Antibody Fv designs against a Bacteroidota MoaD/ThiS family protein

Target, a MoaD/ThiS family protein from Bacteroidota: MKIHVLTFGVINEIISDNNFEVESACTVLQLRNYLNTHHTALMELPYLIAVNNAIAPEQLILDAEDEIALLPPFSGG

Starting Fv, numbered sequentially along each chain: VH: EVQLVQSGAEVKEPGSSVKVSCKASGGSLSRYAYSWVRQAPGQGLEWMGVIIPIAGITNYAQKFQGRVTITADESTTTVYMELSSLRSDDTALYYCARLNFNYSSSESEDERKRPWGQGTLVTVSS VL: AIRMTQSPSSLSASVGDRVTITCRASQSVHSVLNWYQQKPGKAPKVLIYGASKLESGVPSRFSGSGSGTDFTLTISRLQPEDFATYYCQQNVGLSASFGGGTKVEIK

Here is the predicted structure of the unmutated complex.
């Protein structure tokens, strides 16, 4: 299954290829583990995964058509 | 230079609602998050909630869940906070603030700034 | 919710003193921690973001350190204009919470 992730802020400097091949029935947790393993700088960031404009629970199963975004921590107010 | 300009002071009756505006001059809302923070007289800072306008995502502090609504209007570059069922202990100075994602070497100096609004005094009469 | 415990609640110091303020999180916030200065009648001003990064225009006598749960703001040589209240804040999980504040008074 091919997925595309949108990246923001500092994550744009960590991830240069935003397209990934993952197993079918991949969960949000499994995606996080995959990303952290392939881009170890992400392990130091408590980033969030949003799916279709909502923060996703870890057990959510991804679809190839999902809009996936990686949101780094905010700073300020 | 980016500025957050808030609506003027309000005096409200208990049980009513207040809606405070926060206009972001000089730019789009789309690359940022915006938060609301209040400060009761003589007290510390209290975080109320956040909006990510481009993602349509909000999150509220548990204390305010069910009473606070944060919205954004991209066409007017304005963020709003509405607090309902007002009580006397909601008397406070209400601030909006712009949040950045973490630093990036490709961002301009203005894009890294973390401005606060001037504050809006909301007084709830007893 | 992540609870932030800030200490001391107030302190008195002389101009030129080294001042240290601490902030402890109830669980790890990694390095996602800010420090603010607030003077009476003014909005808070960011001093430090990312635990240790100095905001543009902030004097180098301010520094931040720590990661995980324990954080420190240091003013290396206190100046008269540093008389203010200081807050820490975490920004983890699309959320935030502030420490209770530290009022720094000139002795």
């Amino acid at each position: 299954m091919k997925i595309h992730v949108l990246t923001f802020g500092v994550i744009n400097e960590i991830i240069s290829d935003n397209n990934f091949e993952v197993e079918s029935a991949c969960t949000v947790l499994q995606l996080r583990n995959y990303l952290n393993t392939h881009h170890t700088a992400l392990m130091e960031l408590p980033y969030l995964i949003a799916v279709n404009n909502a923060i996703a629970p870890e057990q959510l199963i991804l679809d190839a058509e999902d809009e996936i975004a990686l949101l780094p921590p905010f700073s300020g107010g | 230079e980016v500025q957050l300009v808030q609506s003027g002071a309000e005096v409200k009756e208990p049980g009513s609602s207040v809606k405070v505006s926060c206009k972001a001059s000089g730019g789009s809302l789309s690359r940022y998050a915006y938060s609301w923070v209040r400060q009761a007289p003589g007290q510390g800072l209290e975080w109320m909630g956040v909006i990510i306008p481009i993602a349509g995502i909000t999150n509220y502090a548990q204390k305010f869940q069910g009473r606070v609504t944060i919205t954004a209007d991209e066409s007017t570059t304005t963020v709003y906070m509405e607090l309902s069922s007002l009580r006397s202990d909601d008397t406070a100075l209400y601030y909006c603030a712009r949040l950045n994602f973490n630093y990036s070497s490709s961002e301009s100096e203005d894009e890294r700034k973390r401005p606060w609004g001037q504050g809006t005094l909301v007084t709830v009469s007893s | 919710a992540i609870r932030m415990t800030q200490s001391p609640s107030s302190l008195s110091a002389s101009v030129g003193d080294r001042v240290t303020i601490t902030c402890r999180a109830s669980q790890s916030v990694h390095s996602v921690l800010n420090w603010y200065q607030q003077k009476p009648g003014k909005a808070p001003k960011v001093l430090i973001y990312g635990a240790s990064k100095l905001e543009s225009g902030v004097p180098s006598r301010f520094s931040g350190s720590g990661s995980g749960t324990d954080f420190t703001l240091t003013i290396s040589r206190l100046q008269p204009e540093d008389f203010a209240t200081y807050y820490c804040q975490q920004n983890v999980g699309l959320s935030a919470s502030f420490g209770g504040g530290t009022k720094v008074e000139i002795k």

All structures and outcomes here were predicted by computation, and none was tested experimentally.

The first mutant, light-chain V32L, G93S and L94Y, came out level with the starting design in the prediction and was not kept. In CDR-L3, Y94 hydrogen-bonded to the backbone of target L71 and P72 but lost the leucine's contact with target I55. Light-chain L32 held target P73 and let go of P46, so gains and losses may have cancelled.

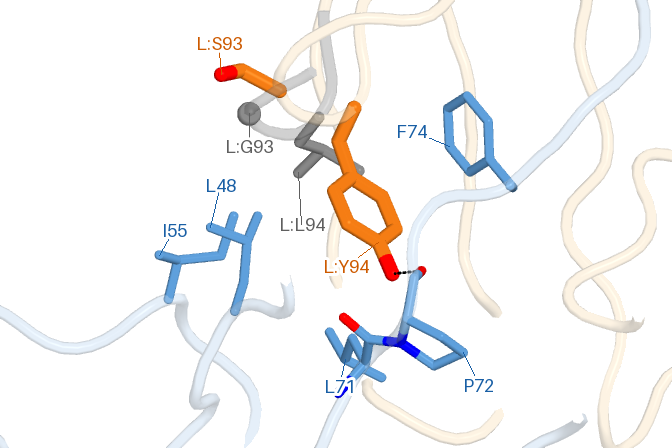
Light-chain L94Y and G93S beside target L48, I55, L71, P72 and F74, with old side chains gray, new ones orange and target residues blue. Dashes in these pictures mark polar contacts in a single prediction; the text follows the consensus of the predictions, so the two can differ.

Heavy-chain I52V, I57T and F101L with light-chain N34L also left predicted binding about unchanged, and the starting design stayed. In CDR-H3, F101 had lain against target F8, L71, P72 and F74, whereas leucine reached only F74. Heavy-chain V52 lost target L71 and T57 shifted from target N53 to I55. New packing of light-chain L34 on target S75 and G76 perhaps compensated.

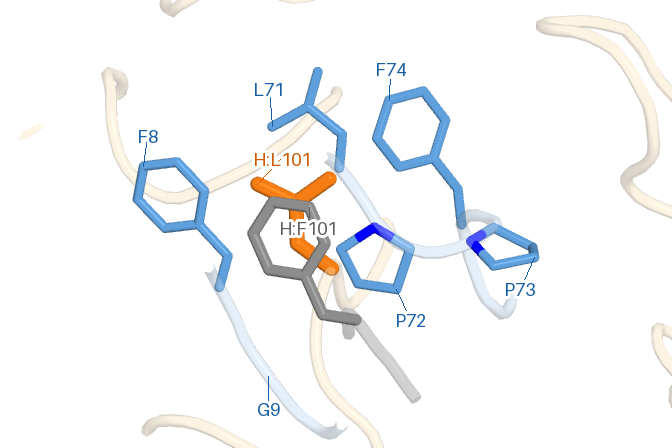
Heavy-chain F101L with target F8, G9 and L71 to F74.

With heavy-chain I57V and N102Q and light-chain H30F and G93D, the modelled interface improved. Heavy-chain Q102 kept the backbone hydrogen bond to target P73 and added one to V10, while V57 in CDR-H2 touched target I55 as well as N53. Light-chain F30 rested on target P46 as histidine had, a pairing that suits an aromatic ring. No single swap could be credited, and all four were carried forward as the best design so far.

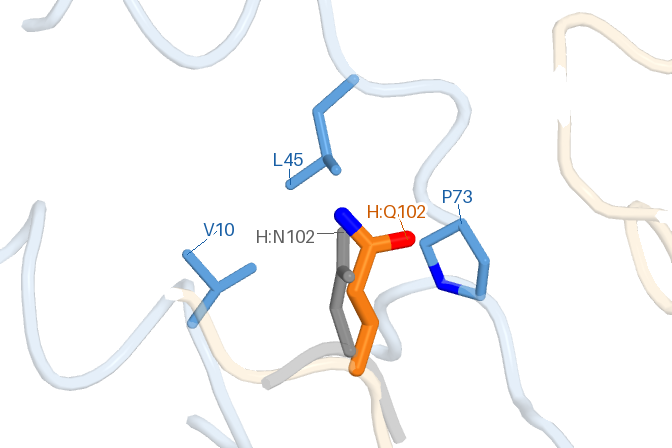
Heavy-chain N102Q near target V10, L45 and P73.

Heavy-chain R98H, N100L and Q102I were predicted to impair binding and were dropped. The Fv sat differently on the target, without the backbone hydrogen bonds from heavy-chain N100 to target S75 and from Q102 to target V10 and P73. Those bonds did not use the side chains, so the swaps may have altered the shape or placement of CDR-H3.

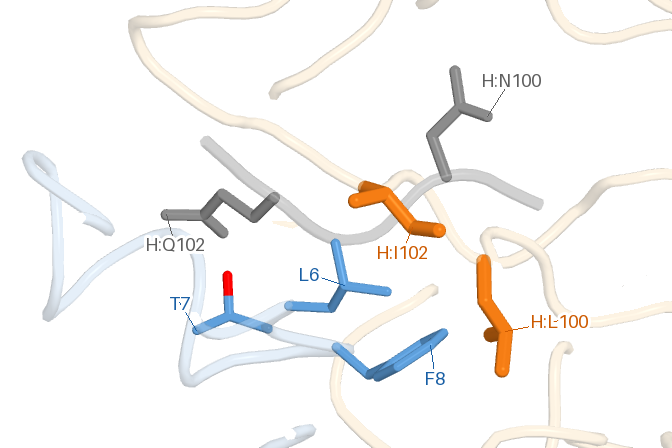
Heavy-chain Q102I and N100L near target L6, T7 and F8, with the old binder laid onto the new pose.

Heavy-chain P53L and Q102D plus light-chain F30G made little difference in the prediction and were set aside. Heavy-chain D102 preserved glutamine's backbone bonds and also hydrogen-bonded to target S75. Light-chain G30, having no side chain, gave up target P46, while CDR-H2 traded some contacts for others.

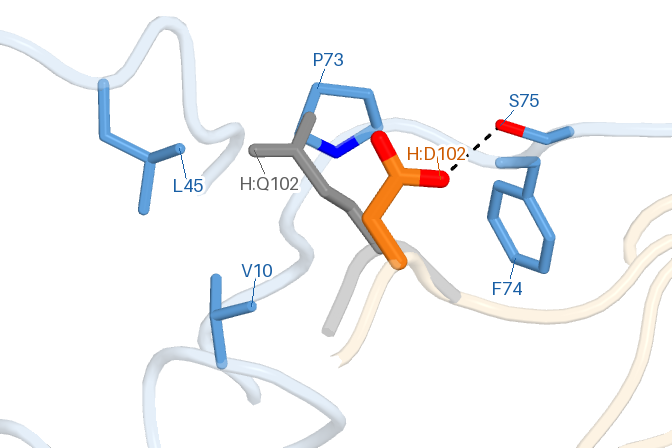
Heavy-chain Q102D with target V10, L45 and P73 to S75.

The mutant with heavy-chain Q102N and R114N and light-chain S95T came out behind the best design so far in the prediction. Heavy-chain N102 only grazed target P73, although asparagine had bonded to it in the starting design, which suggested that context mattered. The shorter heavy-chain N114 still hydrogen-bonded to target S75 but no longer packed against it, and framework W116 lost target G77.

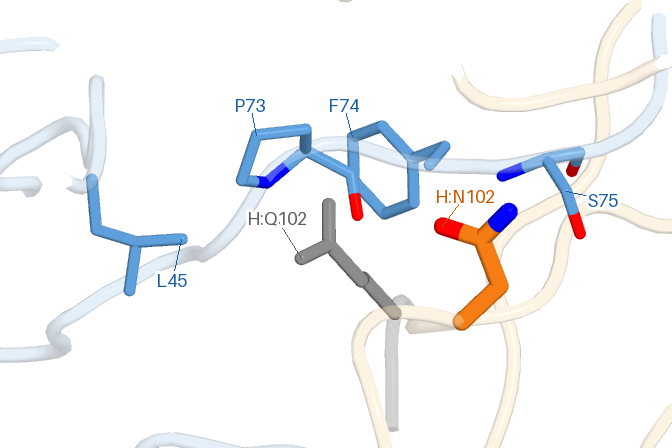
Heavy-chain Q102N next to target L45 and P73 to S75.

Light-chain V32W, Y49R and D93G gave a mutant expected to be a much weaker binder. In CDR-L1, W32 spread over target L45, P46 and P73, but framework R49 scarcely met target S75, where tyrosine had packed. Light-chain N34 and Y36 also lost their hydrogen bonds to target G76. The added bulk or charge may have unseated the target's C-terminal tail.

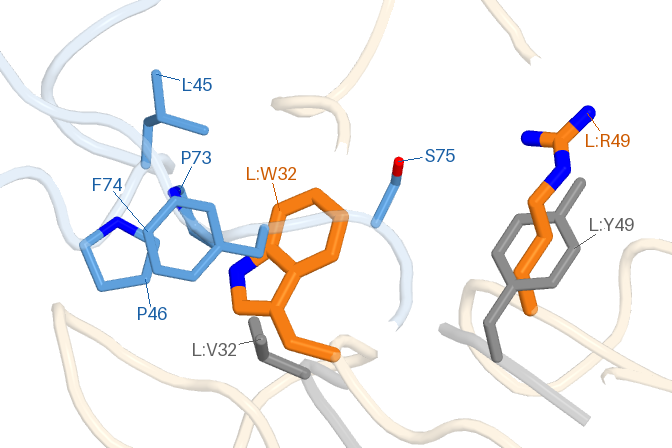
Light-chain V32W and Y49R with target L45, P46 and P73 to S75.

Under heavy-chain F101I and light-chain N91R and L94I, the modelled interface deteriorated sharply. The complex could not be placed with confidence, so there were no new contacts to read. All three original residues had packed on target F74, and light-chain N91 had also bonded to target G76. Changing so much around one aromatic ring may have disrupted its pocket.

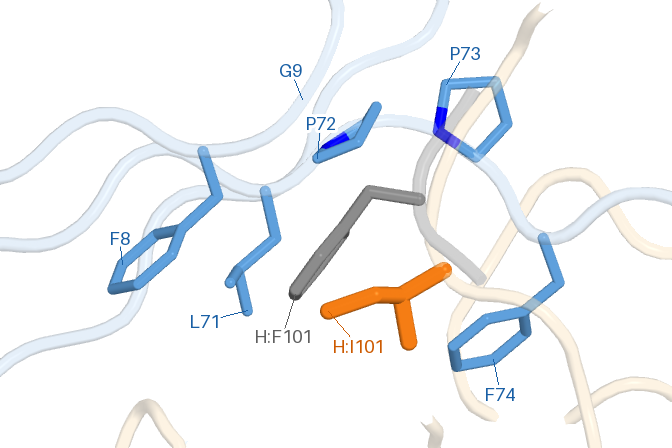
Heavy-chain F101I with target F8, G9 and L71 to F74.

A mutant carrying heavy-chain F101L and Q102T and light-chain D93P was predicted to bind more weakly and was not kept. Heavy-chain L101 retained target P72 and F74 but lost F8 and L71, and T102 packed on target S75 without glutamine's backbone bonds. Light-chain P93 gained target P46, L48, P72 and P73, evidently to no net benefit. Since F101L had also appeared in a level mutant, it could not be blamed alone.

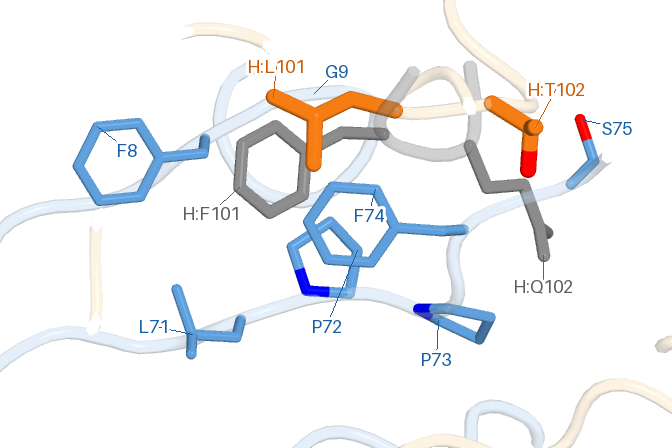
Heavy-chain F101L and Q102T beside target F8, G9 and L71 to S75.

Heavy-chain S35N, I52W and F101Y together with light-chain N91F fell far behind in the prediction. Heavy-chain N35 lacked serine's hydrogen bond to target G77, and light-chain F91 could not reproduce asparagine's bond to target G76. All three new aromatic rings touched target F74, so crowding there, along with the lost bonds to the tail, was a plausible cause.

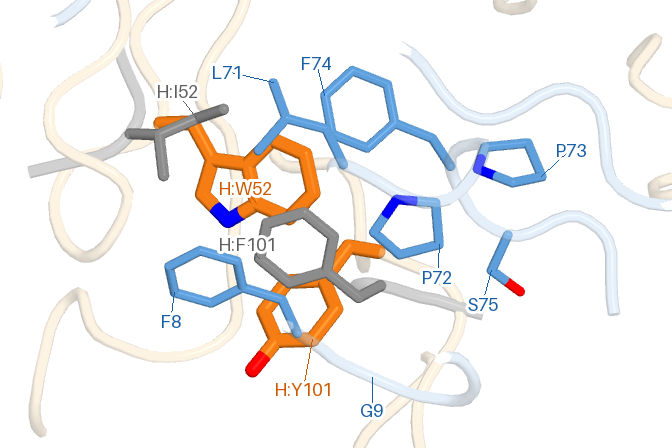
Heavy-chain F101Y and I52W around target F8, G9 and L71 to S75.

Heavy-chain V57M and Q102S with light-chain F30G were expected to bind about as well as the best design so far, which stayed in place. The long, flexible heavy-chain M57 added target A50, A54 and L71 to valine's contacts. Against that, heavy-chain S102 lost the backbone bonds to target V10 and P73, and light-chain G30 left target P46. Those contacts thus seemed dispensable, at least with gains elsewhere.

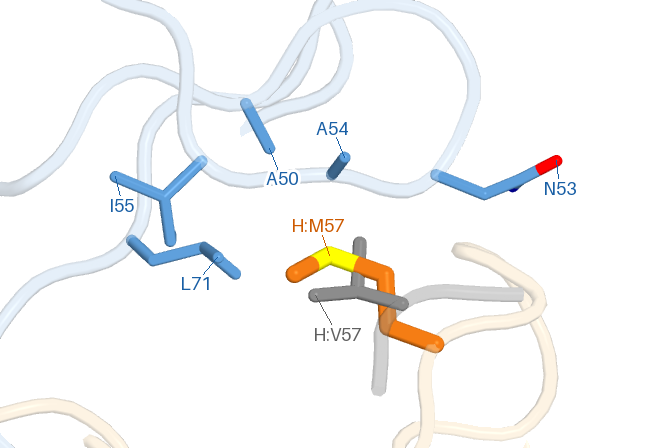
Heavy-chain V57M against target A50, N53, A54, I55 and L71.

Heavy-chain G56N and S108D and light-chain A96F were predicted to improve binding. In CDR-H2, N56 packed against target N53, a polar neighbour that glycine had only brushed. Light-chain F96 just reached target G77, and heavy-chain D108 made no lasting contact. Elsewhere, heavy-chain F101 gained target G9 and Y103 gained target L45, while Q102 lost its bond to target V10. The gain may have been partly indirect, and all three swaps were kept.

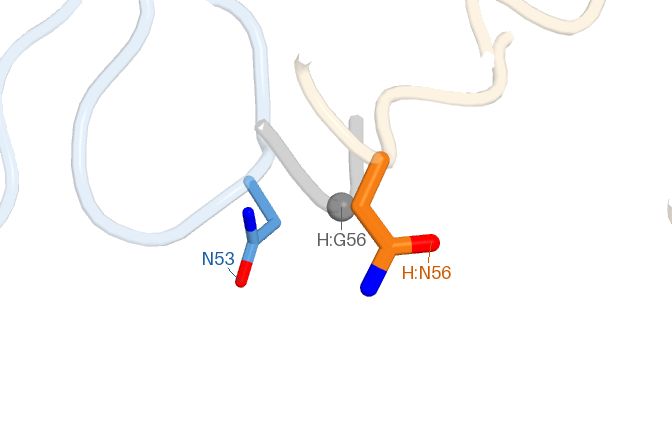
Heavy-chain G56N beside target N53.

Adding heavy-chain P53L and R112L and light-chain N91T gave a mutant predicted to bind more tightly still. Light-chain T91 hydrogen-bonded to the backbone of target F74, replacing asparagine's packing and its bond to target G76. A small polar side chain apparently suited this spot beside the tail. Neither new leucine held the target, though heavy-chain R114 now packed on target S75 and G76. This became the best design so far.

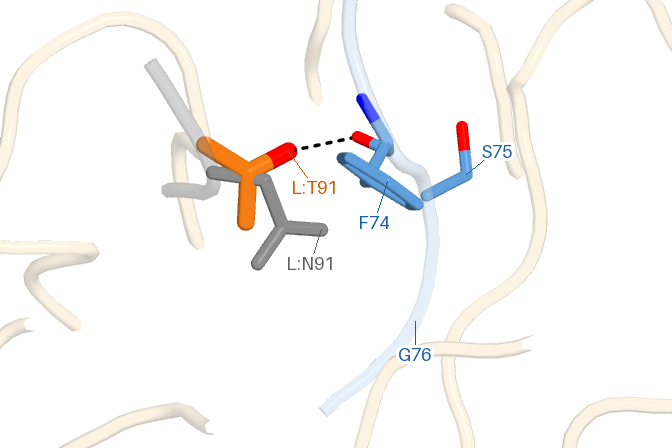
Light-chain N91T next to target F74, S75 and G76.

Heavy-chain A55N, N100T and Q102K with light-chain V92S were predicted to impair binding severely and were discarded. Heavy-chain K102 lost all of glutamine's hold on target P73 and S75. Heavy-chain N55 kept target L71 and bonded to N53 through its backbone, but lost F8. Heavy-chain T100 and light-chain S92 preserved the old contacts. The lysine was one suspect, though the contacts did not fully explain so large a drop.

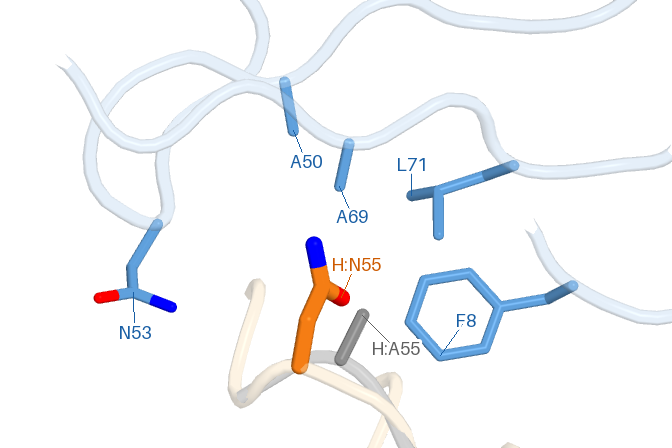
Heavy-chain A55N among target F8, A50, N53, A69 and L71.

The mutant with heavy-chain Y103S and light-chain V29I and S95P came out ahead in the prediction and was kept. Heavy-chain S103 gave up tyrosine's packing on target V10 and L45, and neither light-chain swap made steady contact, so the direct contacts did not explain the gain. Light-chain N34 regained its bond to target G76, Y36 packed on target G77, and heavy-chain I52 recovered target L71. Proline restricts the backbone and may have helped shape CDR-L3.

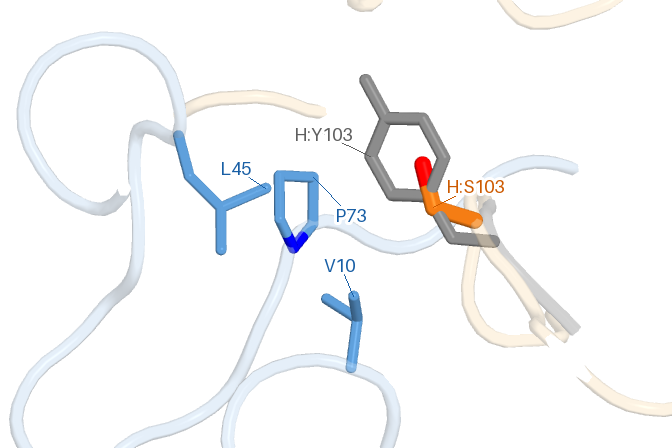
Heavy-chain Y103S near target V10, L45 and P73.

That last mutant was the best overall, far ahead of the starting design in the prediction and with a confidently modelled interface. It carried heavy-chain P53L, G56N, I57V, N102Q, Y103S, S108D and R112L, and light-chain V29I, H30F, N91T, G93D, S95P and A96F.

Final design: VH: EVQLVQSGAEVKEPGSSVKVSCKASGGSLSRYAYSWVRQAPGQGLEWMGVIILIANVTNYAQKFQGRVTITADESTTTVYMELSSLRSDDTALYYCARLNFQSSSSEDEDELKRPWGQGTLVTVSS VL: AIRMTQSPSSLSASVGDRVTITCRASQSIFSVLNWYQQKPGKAPKVLIYGASKLESGVPSRFSGSGSGTDFTLTISRLQPEDFATYYCQQTVDLPFSFGGGTKVEIK

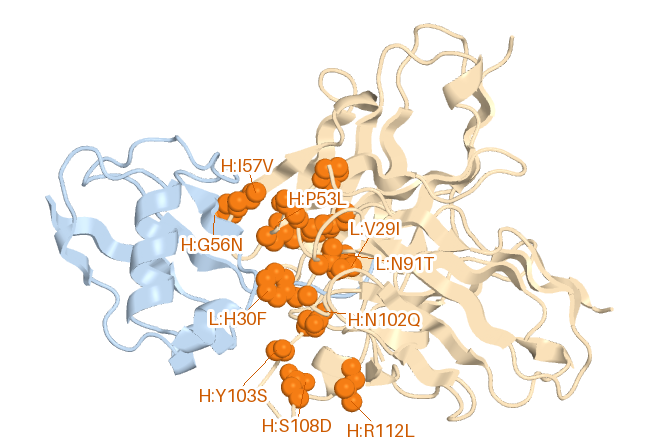
The final complex, with the target pale blue, the binder pale orange and side chains that differ from the start as orange spheres.

Overall, the predictions favored a binder that held the target's tail, F74 to G77, between its two chains. Target F74 was best served by hydrophobic packing from heavy-chain A33, I52, L99 and F101, with the phenylalanine also covering target F8, G9 and P72. The tail's exposed backbone called for hydrogen-bonding side chains: heavy-chain S35 and light-chain N34, Y36, Q89 and a small polar residue such as threonine at 91. Heavy-chain N100 and Q102 bonded backbone to backbone with target S75 and P73, while heavy-chain R114 and light-chain Y49 packed on target S75.

At the edges, the favored design used nonpolar side chains, with heavy-chain V57 on target N53 to I55, light-chain L94 on target I55, and light-chain F30, V32 and V92 on target P46. Wider contact there did not by itself improve the predictions.

Because swaps always came in groups, the warnings apply to combinations. The predictions disfavored those that put bulky residues at heavy-chain 52 or light-chain 32 and 91, or replaced heavy-chain S35, N100 or light-chain Y49. No mutant that replaced heavy-chain F101 or Q102 came out ahead.